Minibinder design against a HEAT repeat protein from Eikenella

The starting design was a 64-residue minibinder that could not be placed reliably on its target, a HEAT repeat protein from Eikenella (possibly a single domain of it). Every structure and binding effect described here was computed rather than measured.

Target sequence: MNNNELIEQIKNPQTPLRDKIPMILDLAEQRNREIYPLILAALNSAEYAKVRGTLIYALANYPAKPLFEKAIGWLIDGNFEMAHEAAGILDKIEKIEGVRAEKAYAALTAALNNPANETWRVELLGEVLGMFE

Starting binder: MSETERLRNRRRELLQSLEHSAERVEGEFAYKVSNGTMTEEDAEAIARYFEEIAEAKEDLRELL

In silico complex, binder last:
């Protein structure tokens, strides 16, 4: 099946989710440009609600810096899989602009003080904050 | 190695990380029990944590 046929299968509501996931992963591994915006849209859809961590795993094939703010959000608010995939994306970013870095640092610091955080989230937030030093 | 197989390996790594986190919390819980410093708030927080861990483990196992 060629990439155009894979894209058509992924867009088809009748294609089962279990069949879409391997197609998405294959296209993302190739850095396919058409699947990228579809993955971003899927992260907000009910259809993919239980596999958002897998979608972020697929996005890790693409340049990390454009995903910076989204990954901060997934780290703070995502489930276990989402947060860990987001941290992996953040780990790839060597330098970020001062304004973007300052906003992220403030958001992460505020999130770290949330008393409802899971223990694993506190640890992960601390690791990511260490990258800003 | 196929991309599906790489994802399964990644999920196993995440499951191991989750188990290590649970072991650390279990150790803190045991320490507070042995020292008599366990509060009702501690017990409620630990119960919530293990419920969240159990759910995450089940979700990861279903994807493997």
């Amino acid at each position: 099946m060629n990439n155009n046929e894979l894209i058509e299968q992924i867009k088809n509501p009748q294609t089962p989710l279990r069949d879409k996931i391997p197609m998405i992963l294959d296209l993302a591994e190739q850095r396919n440009r058409e699947i990228y915006p579809l993955i971003l849209a899927a992260l907000n859809s009910a259809e993919y609600a239980k596999v958002r961590g897998t979608l972020i795993y697929a996005l890790a094939n693409y340049p990390a810096k454009p995903l910076f703010e989204k990954a901060i959000g997934w780290l703070i608010d995502g489930n276990f899989e989402m947060a860990h995939e987001a941290a992996g994306i953040l780990d790839k970013i060597e330098k970020i602009e001062g304004v973007r870095a300052e906003k992220a640092y403030a958001a992460l610091t505020a999130a770290l003080n949330n008393p409802a955080n899971e223990t694993w989230r506190v640890e992960l937030l601390g690791e990511v904050l260490g990258m800003f030093e | 190695m196929s991309e599906t197989e790489r994802l399964r390996n990644r999920r196993r790594e995440l499951l191991q990380s989750l188990e290590h986190s649970a072991e650390r919390v279990e150790g803190e819980f045991a320490y507070k029990v042995s020292n008599g410093t366990m509060t009702e708030e501690d017990a409620e927080a630990i119960a919530r944590y293990f419920e969240e861990i159990a759910e995450a483990k089940e979700d990861l196992r279903e994807l493997l």

At each step a script edited the best design so far, called the parent sequence.

The first step combined L7A, S17A and L18I in the binder's first helix, where the old residues had no assignable contacts. Under these edits, predicted affinity moved downward. The variant had no dependable placement either, so contacts could not explain the loss, and the edits were dropped.

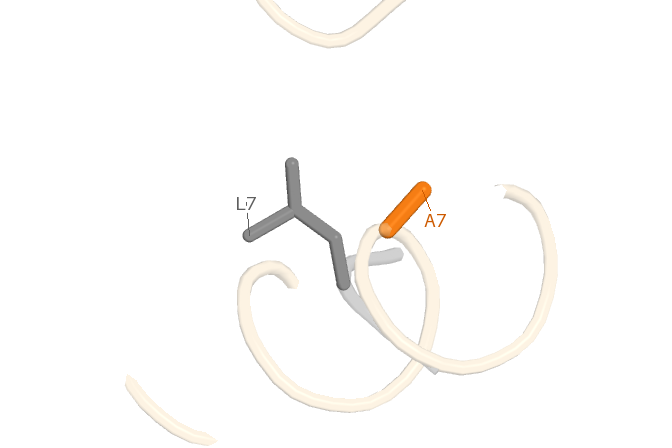
Close-up of L7A with the old binder laid onto the new pose, using gray for old side chains, orange for new ones and blue for target residues, none of which is near enough to appear here. Each close-up shows one of several predicted models, with close polar atoms joined by dashes; the description keeps to bonds found in a majority of the models.

Y49H replaced a tyrosine in the second helix, also without known partners. With this edit, the parent sequence was outperformed as a predicted binder, and His49 was kept. The binder now had a defined position, with His49 grazing target Asn117, Glu118 and Thr119. The smaller, more polar ring may have fitted this polar patch more easily.

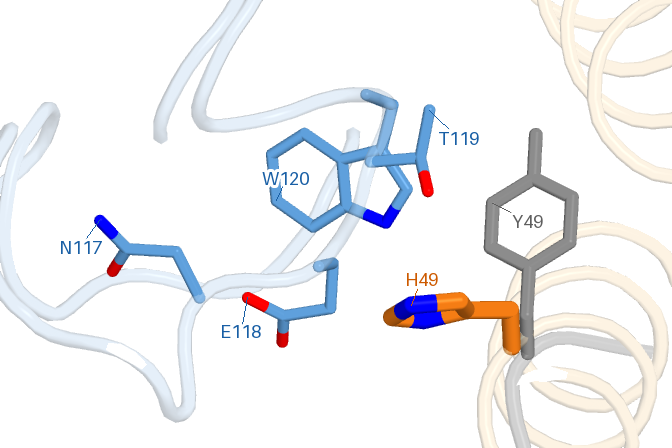
Y49H beside target Asn117, Glu118, Thr119 and Trp120.

R11Q changed a first-helix arginine that hydrogen-bonded to target Thr54 and formed a salt bridge with target Glu81. The direction of predicted binding was upward, and the edit stayed. Gln11 only brushed Glu81, but binder Glu52 gained a hydrogen bond to the backbone of target Thr119, and binder Asp59 met target Asn79. Several first-helix contacts disappeared. The shorter side chain may have let the binder settle differently, outweighing the lost salt bridge.

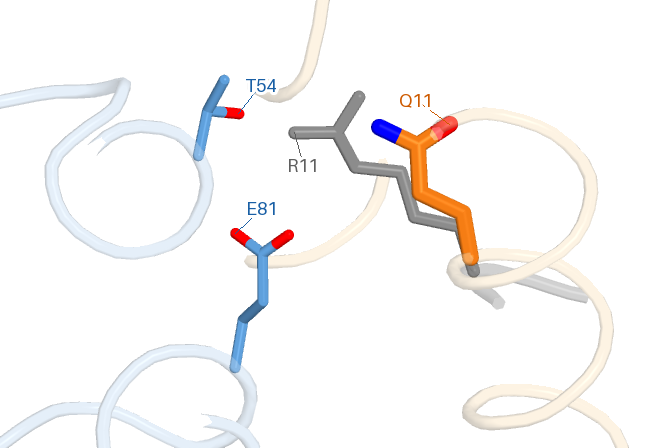
R11Q with target Thr54 and Glu81.

L14V shortened a first-helix leucine resting against target His84. The variant showed a large loss of predicted affinity and was discarded. It could no longer be positioned reliably. Valine has less reach and favors helices less than leucine, and either could have unsettled the interface.

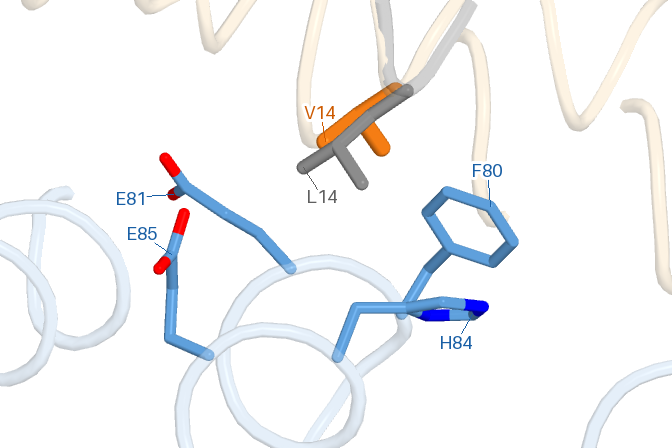
L14V laid onto the earlier design's pose, near target Phe80, Glu81, His84 and Glu85.

E62I replaced a glutamate near the end of the second helix that lay against target Lys50. The E62I variant gained predicted affinity and became the parent sequence. Ile62 had no lasting target contact at this stage, while binder Asp59 gained a hydrogen bond to target Asn79. Removing a negative charge near a largely acidic surface may have helped, though the contacts did not establish this.

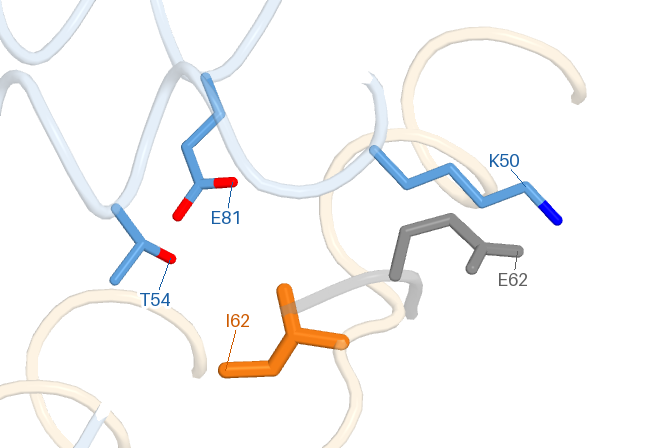
E62I with target Lys50, Thr54 and Glu81.

A56S added a hydroxyl to a second-helix alanine that sat against target Phe80. Under A56S, predicted affinity fell sharply, so alanine stayed. Ser56 still touched Phe80 and added a hydrogen bond to target Trp120, while binder Asp59 lost its bond to the Phe80 backbone. Burying a polar group among aromatic rings probably cost more than the new bond returned.

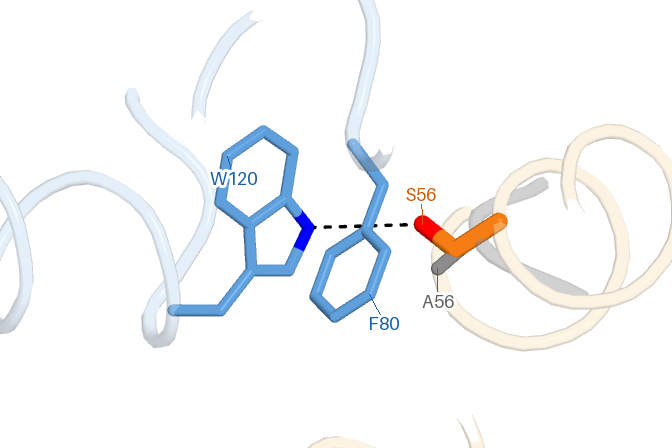
A56S with target Phe80 and Trp120.

L60I altered a second-helix leucine in contact with target Phe80 and Glu81. The parent sequence remained by far the better predicted binder. Ile60 reached only Phe80, and binder Asp59 lost its hydrogen bond to target Asn79. Isoleucine is as large as leucine but branches nearer the backbone, so the problem was probably shape.

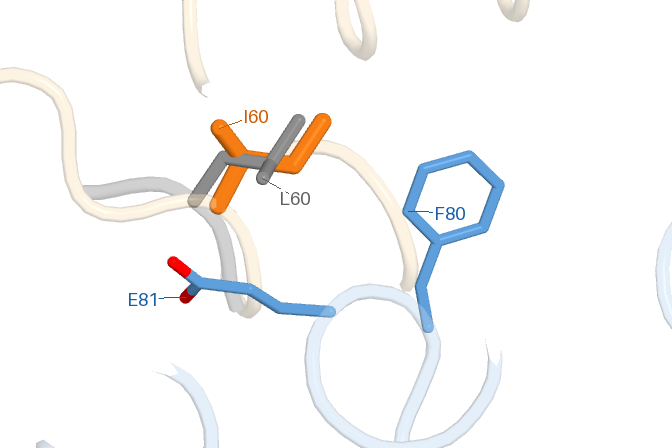
L60I with target Phe80 and Glu81.

E3A and L7A came together at the start of the first helix. Binder Glu3 had touched target Leu25 and the like-charged Glu29, and binder Leu7 had touched target Leu25, Thr54 and Tyr57. Predicted binding went up, and both edits were carried forward. Ala3 lay against Leu25, Asp26 and Glu29, Ala7 retained Leu25 and Tyr57, and binder Arg6 formed a salt bridge with Glu29, although hydrogen bonds from binder Arg10 and Asp59 were lost. Less repulsion and less bulk could both have helped. L7A had also been in the losing first step, so its own effect was unclear.

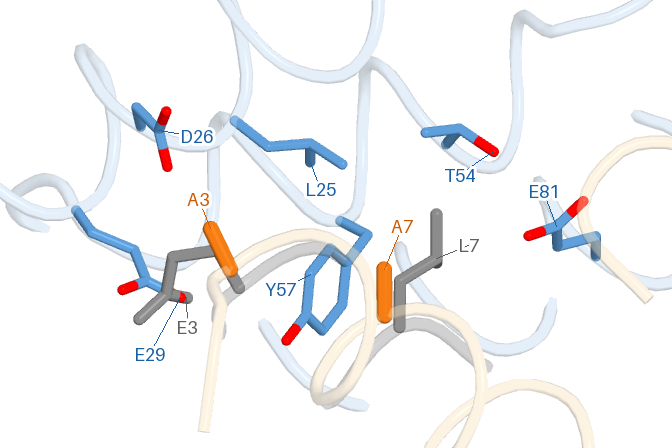
E3A and L7A with target Leu25, Asp26, Glu29, Thr54, Tyr57 and Glu81.

R24I removed a first-helix arginine that formed a salt bridge with target Glu123. The result was approximate parity in predicted affinity, and the parent sequence was retained. Ile24 made no persistent target contact. The salt bridge apparently contributed little, as is common for ion pairs exposed to water.

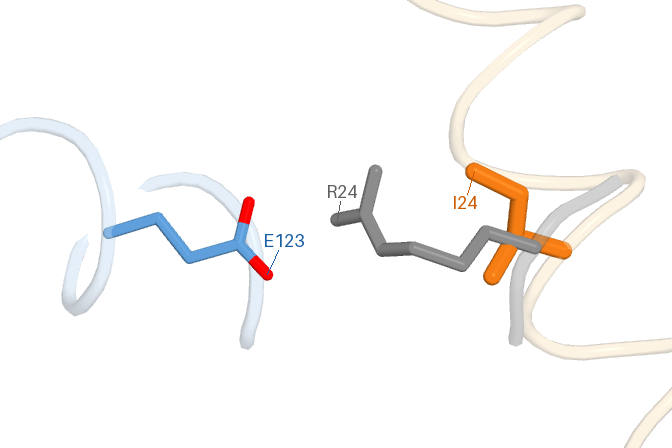
R24I with target Glu123.

L18Y put an aromatic ring in place of a first-helix leucine that leaned on target Phe80. The L18Y variant lost predicted affinity and was set aside. Tyr18 touched both Phe80 and target Trp120, so wider contact was not enough. Its rigid ring or its hydroxyl may have fitted poorly there.

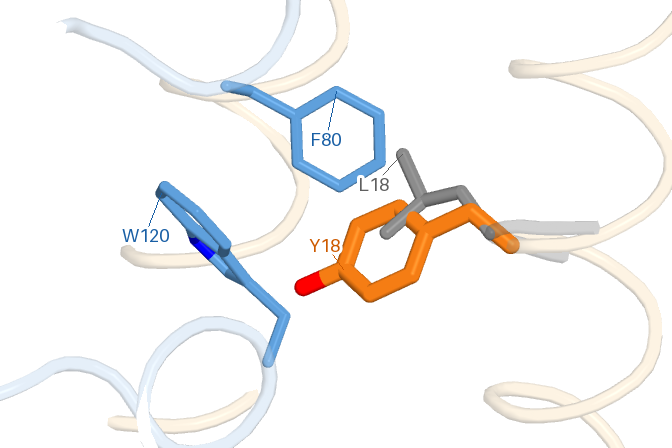
L18Y with target Phe80 and Trp120.

S17L and S21L in the first helix came with L63A in the second. Binder Ser17 had no regular partner, Ser21 just reached target Glu123, and Leu63 rested on target Thr54. Under these edits, predicted affinity rose, and all three were kept. Leu17 met target Phe80 and His84, Leu21 skimmed target Phe80, Trp120 and Glu123, and Ala63 lightly touched target Lys50, Val51 and Glu81. Binder Gln11 gained a hydrogen bond to Thr54, and binder Leu14 reached Phe80 and Glu81. Binder Glu55 was no longer close to the like-charged target Glu118, while binder Asp59 lost contacts. More nonpolar cover for Phe80 and more room near Thr54 were both plausible causes, but no edit was tested alone.

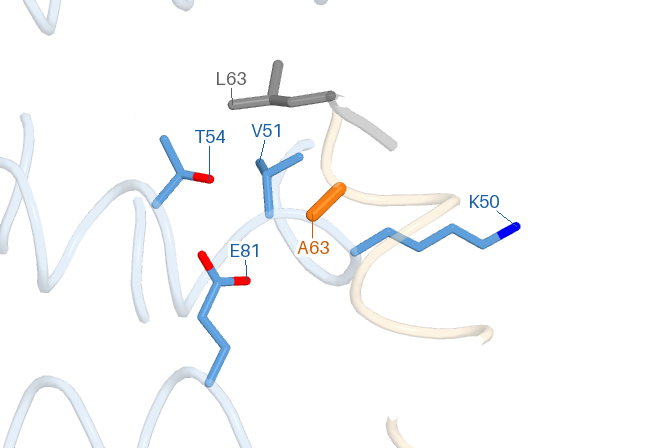
L63A with target Lys50, Val51, Thr54 and Glu81, the old binder laid onto the new pose.

R12Y and H49E followed. Binder Arg12, in the first helix, had no stable target contact, while His49 touched and hydrogen-bonded to target Thr119. The variant surpassed the parent sequence as a predicted binder and replaced it. Tyr12 also stayed clear of the target, and Glu49 touched Thr119 without the hydrogen bond. The contacts did not explain the gain or show which edit produced it.

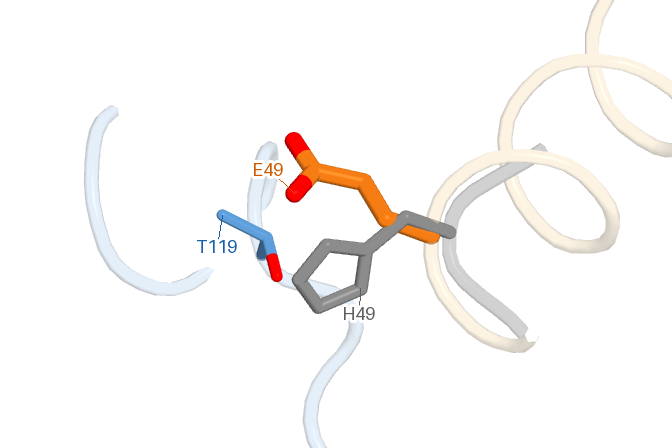
H49E with target Thr119.

R24V and A63V changed the binder arginine paired with target Glu123 and the alanine that grazed target Lys50, Val51 and Glu81. Predicted binding went down, and neither edit was kept. Neither valine held a target contact, though binder Leu21 settled against target Phe80. Since R24I had been roughly neutral, position 63 was the likelier cause, but valine at 24 could not be excluded.

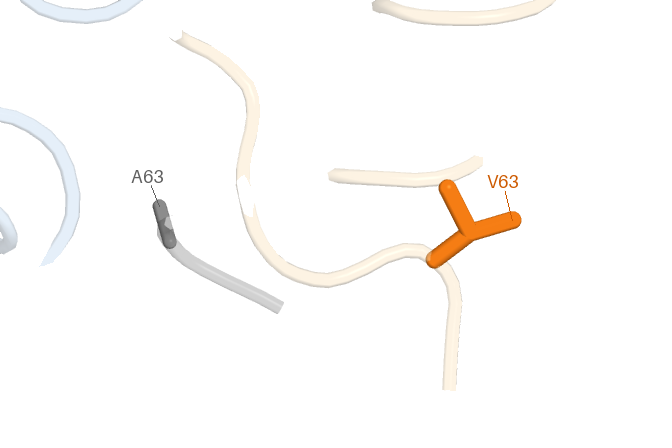
A63V with the old binder laid onto the new pose and no target residue near enough to be drawn.

E49A and L60F both fell in the second helix, where Glu49 touched target Thr119 and Leu60 touched target Glu81. The pair gave a loss in predicted affinity and was dropped. Ala49 no longer reached the target. Phe60 met Glu81 and target Phe80, and binder Leu21 gained contact with Phe80 as binder Leu14 lost it. Crowding by the new ring, the missing Thr119 contact or both may have been responsible.

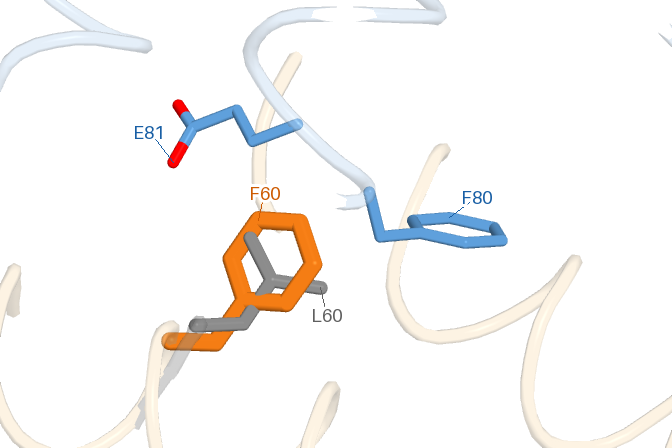
L60F with target Phe80 and Glu81.

A3R, R6T and D59T were tried together. Binder Ala3 lay against target Leu25, Asp26 and Glu29, Arg6 formed a salt bridge with Glu29, and Asp59 brushed target Asn79. This variant lost a great deal of predicted affinity and was not adopted. Arg3 kept the alanine's contacts and added salt bridges to Asp26 and Glu29, Thr6 only skimmed target Tyr57, and Thr59 still brushed Asn79. Bulk at position 3, the loss of Arg6 or threonine's weak preference for helices might each have outweighed the new ion pairs.

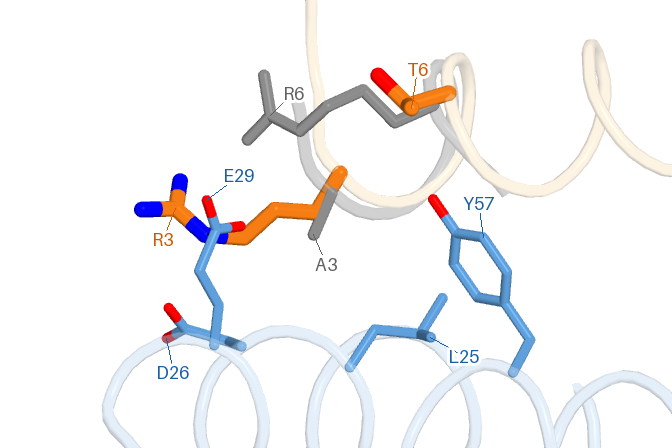
A3R and R6T with target Leu25, Asp26, Glu29 and Tyr57.

E52D shortened a second-helix glutamate that touched target Glu118 and hydrogen-bonded to the backbone of target Thr119. Under E52D, predicted affinity hardly moved, and the parent sequence stood. Asp52 kept the Glu118 contact but not the hydrogen bond, suggesting that the bond was dispensable.

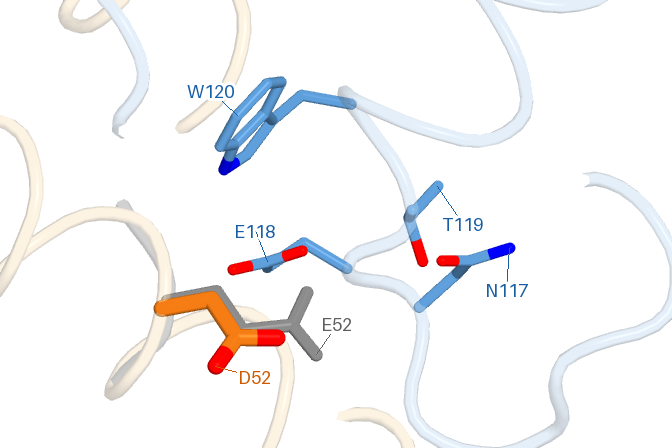
E52D with target Asn117, Glu118, Thr119 and Trp120.

The best design overall emerged from the R12Y and H49E step. It had a confidently modelled interface and was predicted to bind far better than the start, from which it differed by E3A, L7A, R11Q, R12Y, S17L, S21L, Y49E, E62I and L63A.

Final binder: MSATERARNRQYELLQLLEHLAERVEGEFAYKVSNGTMTEEDAEAIAREFEEIAEAKEDLRIAL

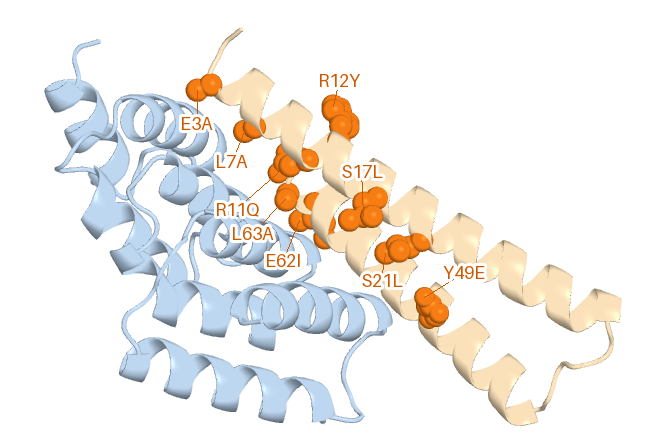
The whole final complex, with the target pale blue, the binder pale orange and side chains that differ from the start as orange spheres.

The predictions favored a nonpolar center over target Phe80, Glu81 and His84, built from binder Leu14, Leu17, Leu18, Ala56 and Leu60. Single edits supported leucine at 14, 18 and 60 and alanine at 56. Alanines at binder positions 3 and 7, facing target Leu25, and at 63 were favored only within combined edits.

Around that center, the favored design paired binder Arg6 with target Glu29 and binder Arg10 with target Glu85, though neither arginine was tested alone. Glutamine was preferred to arginine at binder position 11, where it finally hydrogen-bonded to target Thr54 and Glu81, and isoleucine to glutamate at 62, beside target Lys50. Position 49 did well with histidine or glutamate near target Thr119, while 24 and 52 each tolerated a substitution. The predictions argued against branching near the backbone at 14 and 60, a hydroxyl at 56 and tyrosine at 18, and against trading a close nonpolar fit for an extra hydrogen bond.